User: How does an antibody grip a surface where an exposed tryptophan sits among acidic side chains, next to strands offering backbone hydrogen bonds? My target is a mobile element protein from Nonomuraea.

Target: MGINVELLRHEPPARPLAKGKRQERPVFTVLEQVIDWDGLLPQLLGRVYNSGRTPTIDRIDPHGYVIFDEAQVRSLLVELPQLAKVAHEESEQQMVRELQRLSTACLATPGLQLCFNGD

Starting Fv: VH: EVQLVESGGGLVKPGGSLRLSCAASGFTISTSVMHWVRQTPEKRLEWVATITPLRDKTYFPDSVKGRFTISRDNAKNSLYLQMNSLRAEDTAVYYCARQNSYSPPLNRPDKFVWGQGTTVTVSS VL: DIVMTQTPLSLSVTPGQPASISCKSSQRVNRPTGRSYLNWYLQKPGQSPQLLIYYASNRYSGVPDRFSGSGSGTDFTLKISRVEAEDVGVYYCMQDKKFPLTFGGGTKVEIK

Co-folded model of the target and the binder:
Amino acid sequence: MGINVELLRHEPPARPLAKGKRQERPVFTVLEQVIDWDGLLPQLLGRVYNSGRTPTIDRIDPHGYVIFDEAQVRSLLVELPQLAKVAHEESEQQMVRELQRLSTACLATPGLQLCFNGD
Amino acid sequence: EVQLVESGGGLVKPGGSLRLSCAASGFTISTSVMHWVRQTPEKRLEWVATITPLRDKTYFPDSVKGRFTISRDNAKNSLYLQMNSLRAEDTAVYYCARQNSYSPPLNRPDKFVWGQGTTVTVSS
Amino acid sequence: DIVMTQTPLSLSVTPGQPASISCKSSQRVNRPTGRSYLNWYLQKPGQSPQLLIYYASNRYSGVPDRFSGSGSGTDFTLKISRVEAEDVGVYYCMQDKKFPLTFGGGTKVEIK
């Protein structure tokens, strides 16, 4: 599997019981998710890596994670056309469109964040 | 609304072949992750195949790799499992399952929706 | 491969009493942050498996609130606050973090 993309909302702290949960309370609620079953995103990221044109995209780690705040999502949205230029197949172009949609949705509501969650 | 109907099960001798079909309705198979999962007579569940929606990447466990092939026909909205060189250990109920690639947390989880199953018996 | 170990193998419960099922994975089933790719299914007698809980703790649509899931990393629990006759069947945990996708061995729940 490739890199999953998650639209996050920060949750206020829960009471100690956390509605009967015994583990750490969740910090974020995932509002939307794209699951990269085809492994398209790592391939696309590799085509623009260290190009000098995509410094925000370059922070995405296929083997780790990153959470982008509002300012970083604005930068990401500006960079996504560079990723679109290297999307050669319809499926790759569709992935870029999903990233654009999630980035736009993230900016439409204050306090949301976008997470790239690698394997 | 989402329905998966498997067919093509039956009795087959060891070394034989069988082709299972899964007719899907209520969704478009071409945009879904599709799986085959089998349930042994001991009631253990075992994943046996996956095909991805966009690039048709296929995945198999070592127990069936090289013997089973998964495919889909988007025009017929159908999934297939070709099973060759069948062994007694392949005796099971075979389920077709759908998993969403896009999973807003609202009302469509990205987890398995199962069909009804078709029984394959591999016996002398 | 990620091995999923369920305990107990069977459980006989007096109606109205709680039940608890453990699922342990041999490796973490979460990506570096966020969700645990851990699901719970119920197979009632004569039926195919049906989804109860996804991402460790989210109830699927239509699942009664007496079912709850918890846990993270490698240790997960399914709880039934008050077992009813319709809850009889075999419960399975499953991870879909990475291939091969793997299931627990099942826990049979019966009414005493």
């Amino acid at each position: 599997m490739g890199i999953n993309v998650e639209l996050l909302r920060h949750e206020p702290p829960a009471r100690p019981l956390a509605k009967g949960k015994r583990q750490e309370r969740p910090v974020f609620t995932v509002l939307e998710q794209v699951i990269d079953w085809d492994g398209l995103l790592p391939q696309l990221l590799g085509r623009v890596y260290n190009s000098g044109r995509t410094p925000t995209i370059d922070r995405i780690d296929p083997h780790g994670y990153v959470i982008f705040d509002e300012a970083q999502v604005r930068s990401l949205l500006v960079e996504l056309p560079q990723l679109a230029k290297v999307a050669h197949e319809e499926s790759e172009q569709q992935m870029v469109r999903e990233l654009q949609r999630l980035s736009t949705a993230c900016l439409a509501t204050p306090g949301l964040q976008l997470c790239f969650n690698g394997d | 609304e989402v329905q998966l109907v498997e067919s093509g099960g039956g009795l087959v001798k060891p070394g034989g072949s069988l082709r299972l079909s899964c007719a899907a309705s209520g969704f478009t198979i071409s945009t879904s992750v599709m799986h085959w999962v089998r349930q042994t007579p001991e009631k253990r569940l075992e994943w046996v195949a996956t095909i991805t929606p966009l690039r048709d990447k296929t995945y198999f466990p070592d127990s069936v790799k090289g013997r089973f092939t998964i495919s889909r026909d988007n025009a017929k909205n159908s999934l297939y499992l070709q099973m060759n060189s069948l062994r007694a250990e392949d005796t099971a109920v075979y389920y077709c399952a759908r998993q969403n690639s896009y999973s807003p947390p609202l009302n469509r989880p990205d987890k398995f929706v199962w069909g009804q199953g078709t029984t394959v018996t591999v016996s002398s | 491969d990620i091995v999923m170990t369920q305990t107990p193998l069977s459980l006989s419960v007096t109606p109205g009493q709680p039940a608890s099922i453990s699922c342990k994975s041999s490796q973490r089933v979460n990506r570096p942050t966020g969700r645990s790719y851990l699901n719970w299914y119920l197979q009632k007698p004569g039926q195919s498996p049906q989804l109860l809980i996804y991402y460790a703790s989210n109830r699927y649509s239509g699942v009664p609130d007496r079912f709850s899931g918890s846990g993270s990393g490698t240790d997960f629990t399914l709880k039934i606050s008050r077992v009813e006759a319709e809850d009889v069947g075999v419960y399975y945990c499953m991870q879909d973090k990475k291939f091969p996708l793997t299931f627990g061995g099942g826990t049979k729940v019966e009414i005493k």

Reply: It has to cover nonpolar surface while giving buried polar groups partners to replace water. Every structure and binding outcome here is computed, and none is measured. Binder residues carry H: or L: for the heavy or light chain, numbered sequentially along each; target residues have no prefix.

User: Would H:Leu54 to Ala with H:Arg55 to Gln be a step backward?

Reply: No, a predicted step forward. In CDR-H2, H:Leu54 touches Ser91 and hydrogen-bonds through its backbone to Asp38, whereas alanine simply rests against Asp38. Glutamine gives up all the arginine's contacts, including salt bridges to Glu89 and Glu92 and an unfavorable approach to Arg47. The contacts do not clearly explain the gain. This mutant becomes the reference, the best design so far, on which further substitutions are made.

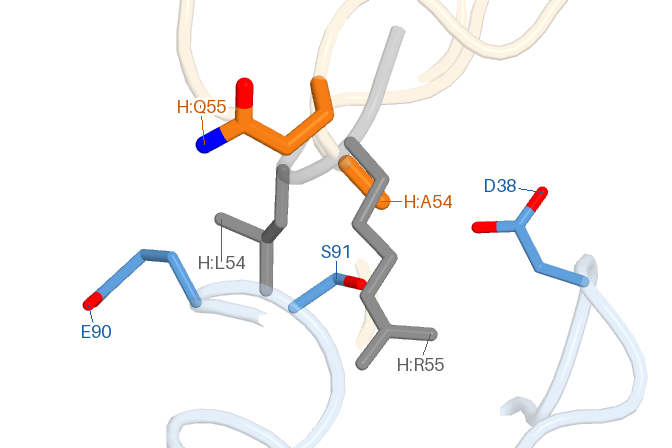
H:Leu54 to Ala and H:Arg55 to Gln near Asp38 and Ser91, with the old binder laid onto the new pose, old side chains gray, new ones orange and target residues blue. Each close-up shows one of several predicted models, with close polar atoms joined by dashes; a bond that most other predictions lack is treated as absent in the text.

User: Does L:Pro32 to Leu with L:Thr33 to His undermine what the reference does well?

Reply: Yes, it undermines predicted binding. In the reference, these CDR-L1 residues touch Tyr65 and Cys115, respectively. Leucine instead reaches the loop residues His63, Gly64, Gly118 and Asp119, while histidine adds Phe28, Tyr65 and Ile67. Broader contact does not help here, perhaps because losing proline's rigidity or burying histidine has a cost. The reference stays.

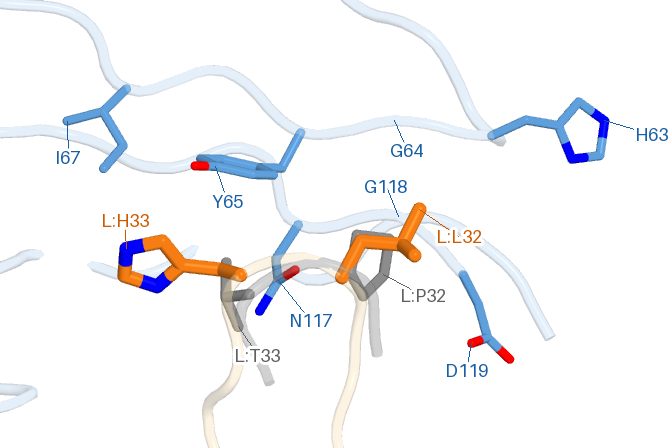
L:Pro32 to Leu and L:Thr33 to His beside His63, Tyr65 and Asn117.

User: True or false: H:Lys57 to His with H:Ser103 to Asp would boost affinity.

Reply: False; predicted affinity drops sharply. H:Lys57 lies against Asp38, and H:Ser103 in CDR-H3 hydrogen-bonds to Glu98 on a helix. The mutant has no reliable placement, so its contacts are unknown. Removing a positive charge beside one carboxylate and adding a negative charge beside another could both hurt.

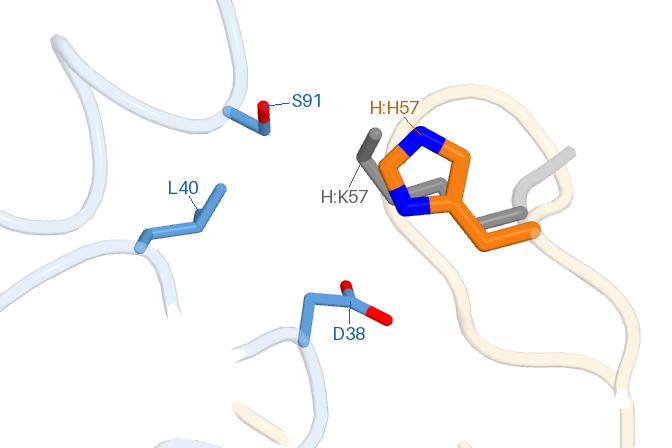
H:Lys57 to His near Asp38, Leu40 and Ser91.

User: With H:Pro105 to Ile and L:Phe99 to Ile, would you call the binder stronger or weaker?

Reply: Much weaker in the prediction, with no dependable bound structure. L:Phe99 in CDR-L3 sits against Met1 and Trp37, where branched isoleucine may be a poor replacement for a flat ring. H:Pro105 has no lasting contact but could shape CDR-H3, so either substitution may be responsible.

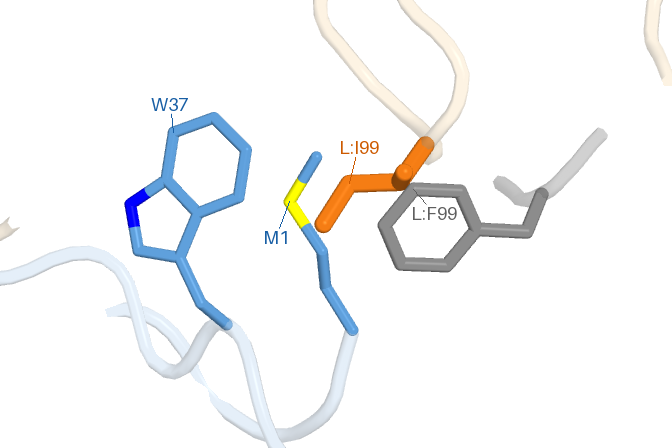
L:Phe99 to Ile beside Met1 and Trp37.

User: Would H:Ala54 to Gln with H:Tyr102 to Val set the binder back?

Reply: Yes, modelled binding worsens greatly, and the docking becomes uncertain. H:Ala54 touches Asp38, while H:Tyr102 skims Gln33, Val34, Ile35, Trp37 and Gln94. Glutamine may need more room than alanine has, and valine probably cannot span the tyrosine's patch.

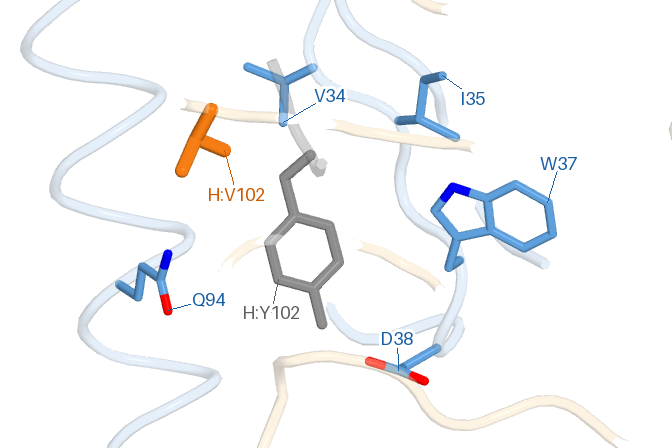
H:Tyr102 to Val laid onto the reference pose, near Val34, Trp37 and Gln94.

User: Does H:Tyr59 to Leu with H:Pro104 to Leu erode the reference's hold?

Reply: Yes, it is predicted to erode it badly. H:Tyr59 only grazes Trp37, and H:Pro104 nestles against Ile35. No trustworthy complex shows where the leucines go, but replacing proline may loosen CDR-H3.

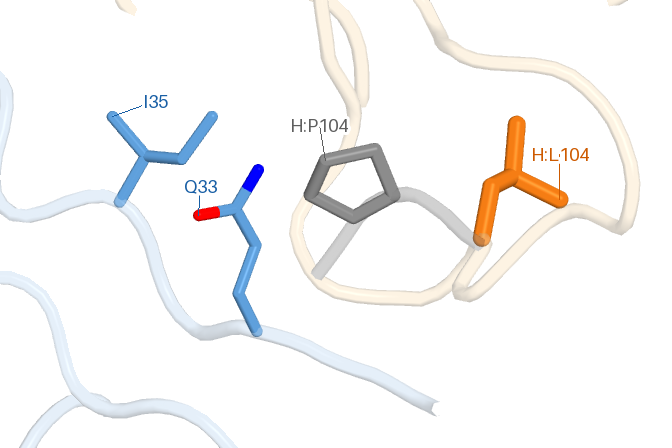
H:Pro104 to Leu laid onto the reference pose, beside Gln33 and Ile35.

User: True or false: H:Ala54 to His with L:Lys98 to Trp would raise affinity.

Reply: False; expected affinity falls steeply. Rings replace the small alanine beside Asp38 and a lysine that just brushes Met1. Crowding is plausible, though the mutant's position is too uncertain to confirm it.

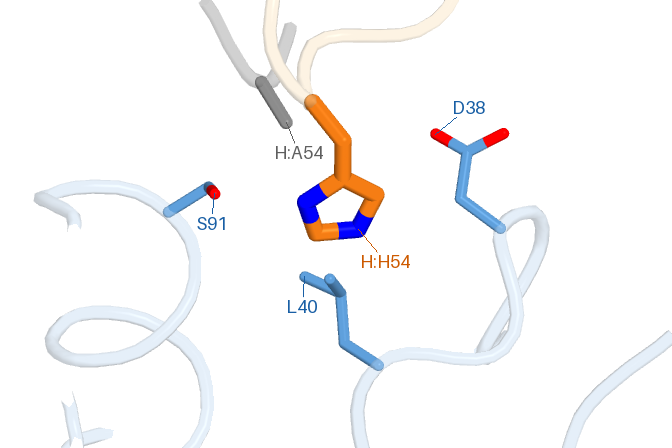
H:Ala54 to His near Asp38, Leu40 and Ser91.

User: Would H:Ser103 to Arg with L:Phe99 to Ile make a stronger or weaker binder?

Reply: Far weaker, as computed, with no settled binding mode. The hydroxyl that bonds to Glu98 goes, as does the ring against Met1 and Trp37. Mutants with either charge at H:Ser103 fare poorly, suggesting a preference for something small and neutral. However, this one shares the L:Phe99 substitution with another poor mutant, so the cause stays open.

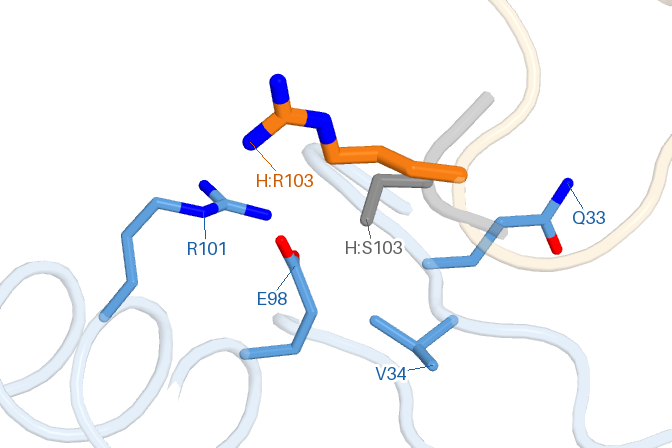
H:Ser103 to Arg near Gln33, Glu98 and Arg101.

User: Would H:Thr52 to Lys with L:Asp96 to Glu be a step backward?

Reply: Yes, a long one in the prediction, leaving no credible pose. H:Thr52 suits this target loop's mixed chemistry, touching Trp37 while hydrogen-bonding to Asp38. Lysine complements the charge but is probably too long for that arrangement. L:Asp96 hardly reaches Met1, so its role is unclear.

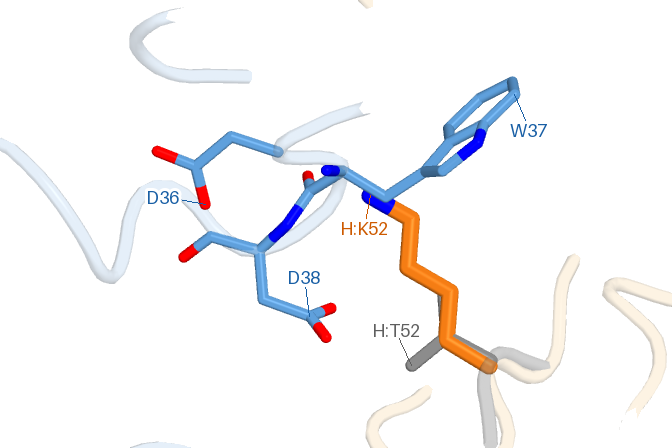
H:Thr52 to Lys laid onto the reference pose, beside Asp36, Trp37 and Asp38.

User: Does H:Gln55 to Arg with L:Leu101 to Phe undermine the reference?

Reply: No, it is predicted to build on it. Neither old residue holds a steady contact. Arginine regains its salt bridges to Glu89 and Glu92, hydrogen bonds to Asp38 and Gln43, and packing against Leu40, despite nearby Arg47. Phenylalanine brings an aromatic face from CDR-L3 to Trp37. Either could supply the gain, and both enter the new reference.

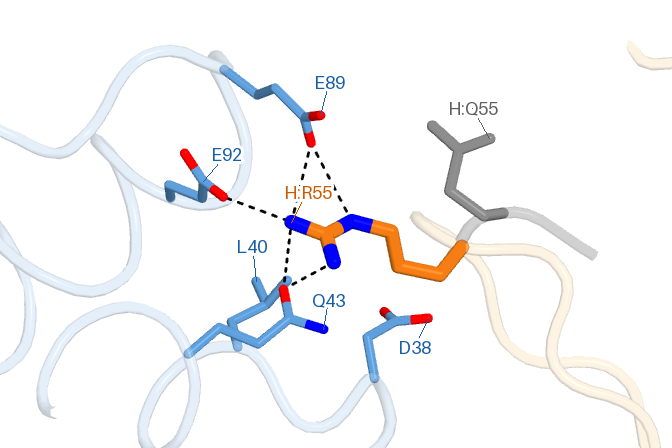
H:Gln55 to Arg near Asp38, Gln43, Glu89 and Glu92, with the old binder laid onto the new pose.

User: True or false: H:Val33 to Trp with L:Arg35 to Phe would boost affinity.

Reply: False; computed affinity plunges, and no convincing complex emerges. H:Val33 in CDR-H1 already meets Trp37, so a much larger side chain may collide with it. L:Arg35 in CDR-L1 hydrogen-bonds to Gln33 and the Val30 backbone, which a phenyl ring cannot reproduce.

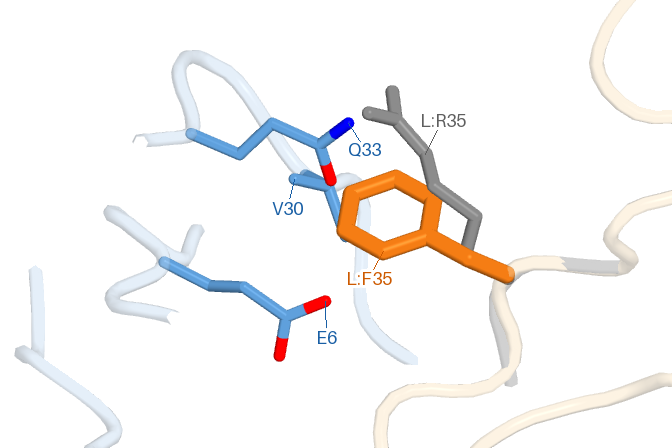
L:Arg35 to Phe laid onto the reference pose, near Glu6, Val30 and Gln33.

User: Is the binder stronger or weaker with H:Pro53 to Lys and L:Arg35 to Met?

Reply: Much weaker, by prediction. Lysine, like proline, makes only glancing contact with Asp38. Methionine still touches Val30 but loses the arginine's hydrogen bonds to that strand. This suggests that the polar tip matters, although removing proline could also disturb CDR-H2.

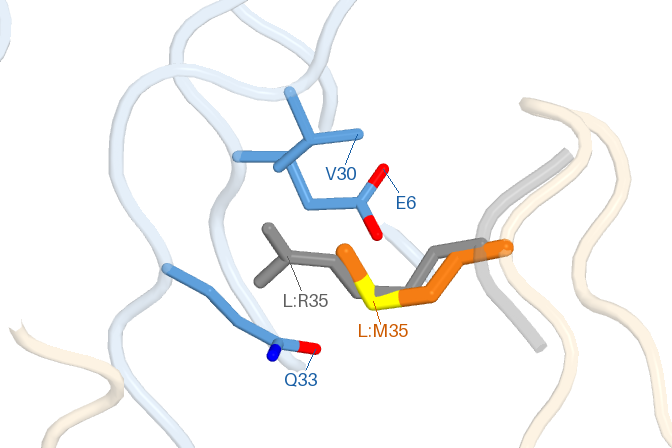
L:Arg35 to Met beside Glu6, Val30 and Gln33.

User: Would H:Arg55 to Lys with H:Asn107 to His lose ground?

Reply: Yes, modelled binding worsens severely. Lysine keeps the charge but none of arginine's steady contacts, perhaps because it lacks the broad, hydrogen-bonding guanidinium group. Neither H:Asn107 nor its replacement engages the target consistently. Elsewhere, H:Lys57 and L:Thr33 lose hydrogen bonds, while L:Arg31 gains some.

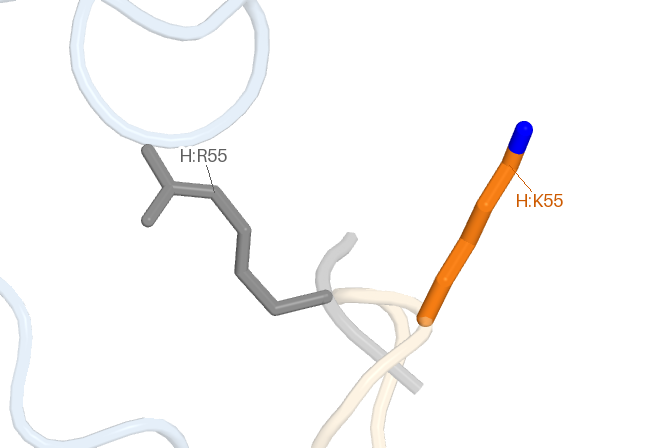
H:Arg55 to Lys, with the old binder laid onto the new pose and no target residue close enough to draw.

User: Does H:Val33 to Ile with H:Asn107 to Tyr undercut the reference?

Reply: Yes, heavily, according to the prediction, which cannot place this mutant reliably. Isoleucine adds bulk where valine touches Trp37, and tyrosine puts a large ring at a CDR-H3 position with no stable contact. Either might disrupt the fit.

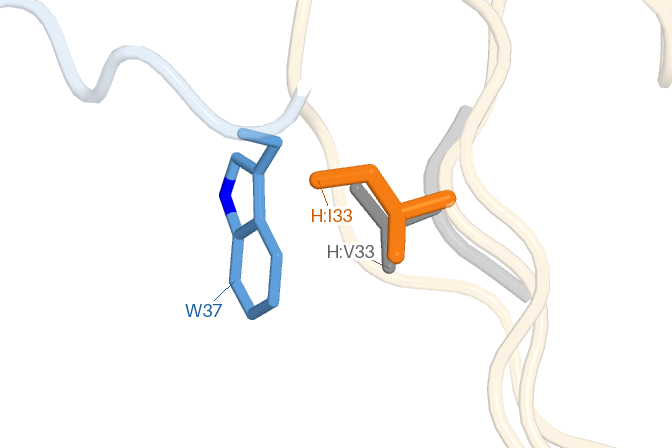
H:Val33 to Ile laid onto the reference pose, beside Trp37.

User: True or false: H:Val33 to Ala with H:Asn107 to Leu would raise affinity.

Reply: True, predicted affinity rises greatly. Alanine still touches Trp37, leucine lightly brushes Leu31 and Glu32, and the binder shifts. H:Pro53 now meets Trp37, while H:Ser103 and H:Pro105 reach Arg101. H:Arg55 leaves Leu40 and the like-charged Arg47, and H:Lys57 loses its bond to Asp38. The smaller alanine may permit this reseating, but its effect cannot be separated from leucine's. Both are kept.

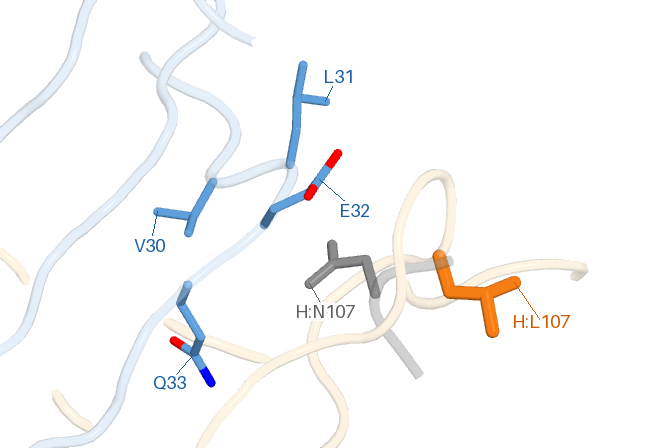
H:Asn107 to Leu near Val30, Leu31, Glu32 and Gln33.

User: Which design ranks highest overall?

Reply: That last mutant, predicted to bind far better than the start. It carries H:Ala33, H:Ala54, H:Leu107 and L:Phe101, with H:Arg55 as in the starting sequence.

Its sequence: VH: EVQLVESGGGLVKPGGSLRLSCAASGFTISTSAMHWVRQTPEKRLEWVATITPARDKTYFPDSVKGRFTISRDNAKNSLYLQMNSLRAEDTAVYYCARQNSYSPPLLRPDKFVWGQGTTVTVSS VL: DIVMTQTPLSLSVTPGQPASISCKSSQRVNRPTGRSYLNWYLQKPGQSPQLLIYYASNRYSGVPDRFSGSGSGTDFTLKISRVEAEDVGVYYCMQDKKFPFTFGGGTKVEIK

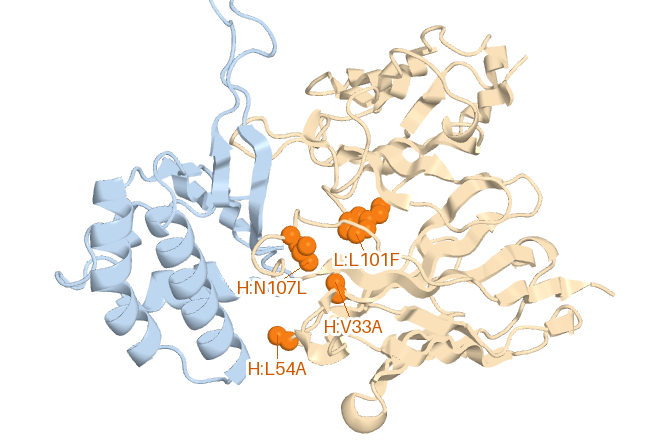
The whole final complex, with the target pale blue, the binder pale orange and side chains that differ from the start as orange spheres.

User: What does this target want from a binder?

Reply: The predictions favor surrounding Trp37 with compact residues, H:Ala33, H:Thr52 and H:Pro53, alongside H:Gln99 and aromatic L:Phe101. Asp38 takes hydrogen bonds from H:Thr52 and the CDR-H2 backbone, while H:Arg55 pairs with Glu89 and Glu92. Small, neutral H:Ser101 and H:Ser103 bond backbone to backbone with Ile35 and Gln33, and the H:Tyr102 ring lies against the helix. The light chain supplies polar partners: L:Arg31 and L:Lys97 for Asp119, L:Thr33 for Asn117, and L:Arg35 for Glu6.

Because the substitutions come in pairs, warnings about single positions are inferences. The predictions disfavor added bulk at H:Ala33, H:Thr52 or H:Ala54, charge at H:Ser103, lysine for H:Arg55, nonpolar replacements for L:Arg35, and removal of the loop prolines or the rings of H:Tyr102 and L:Phe99.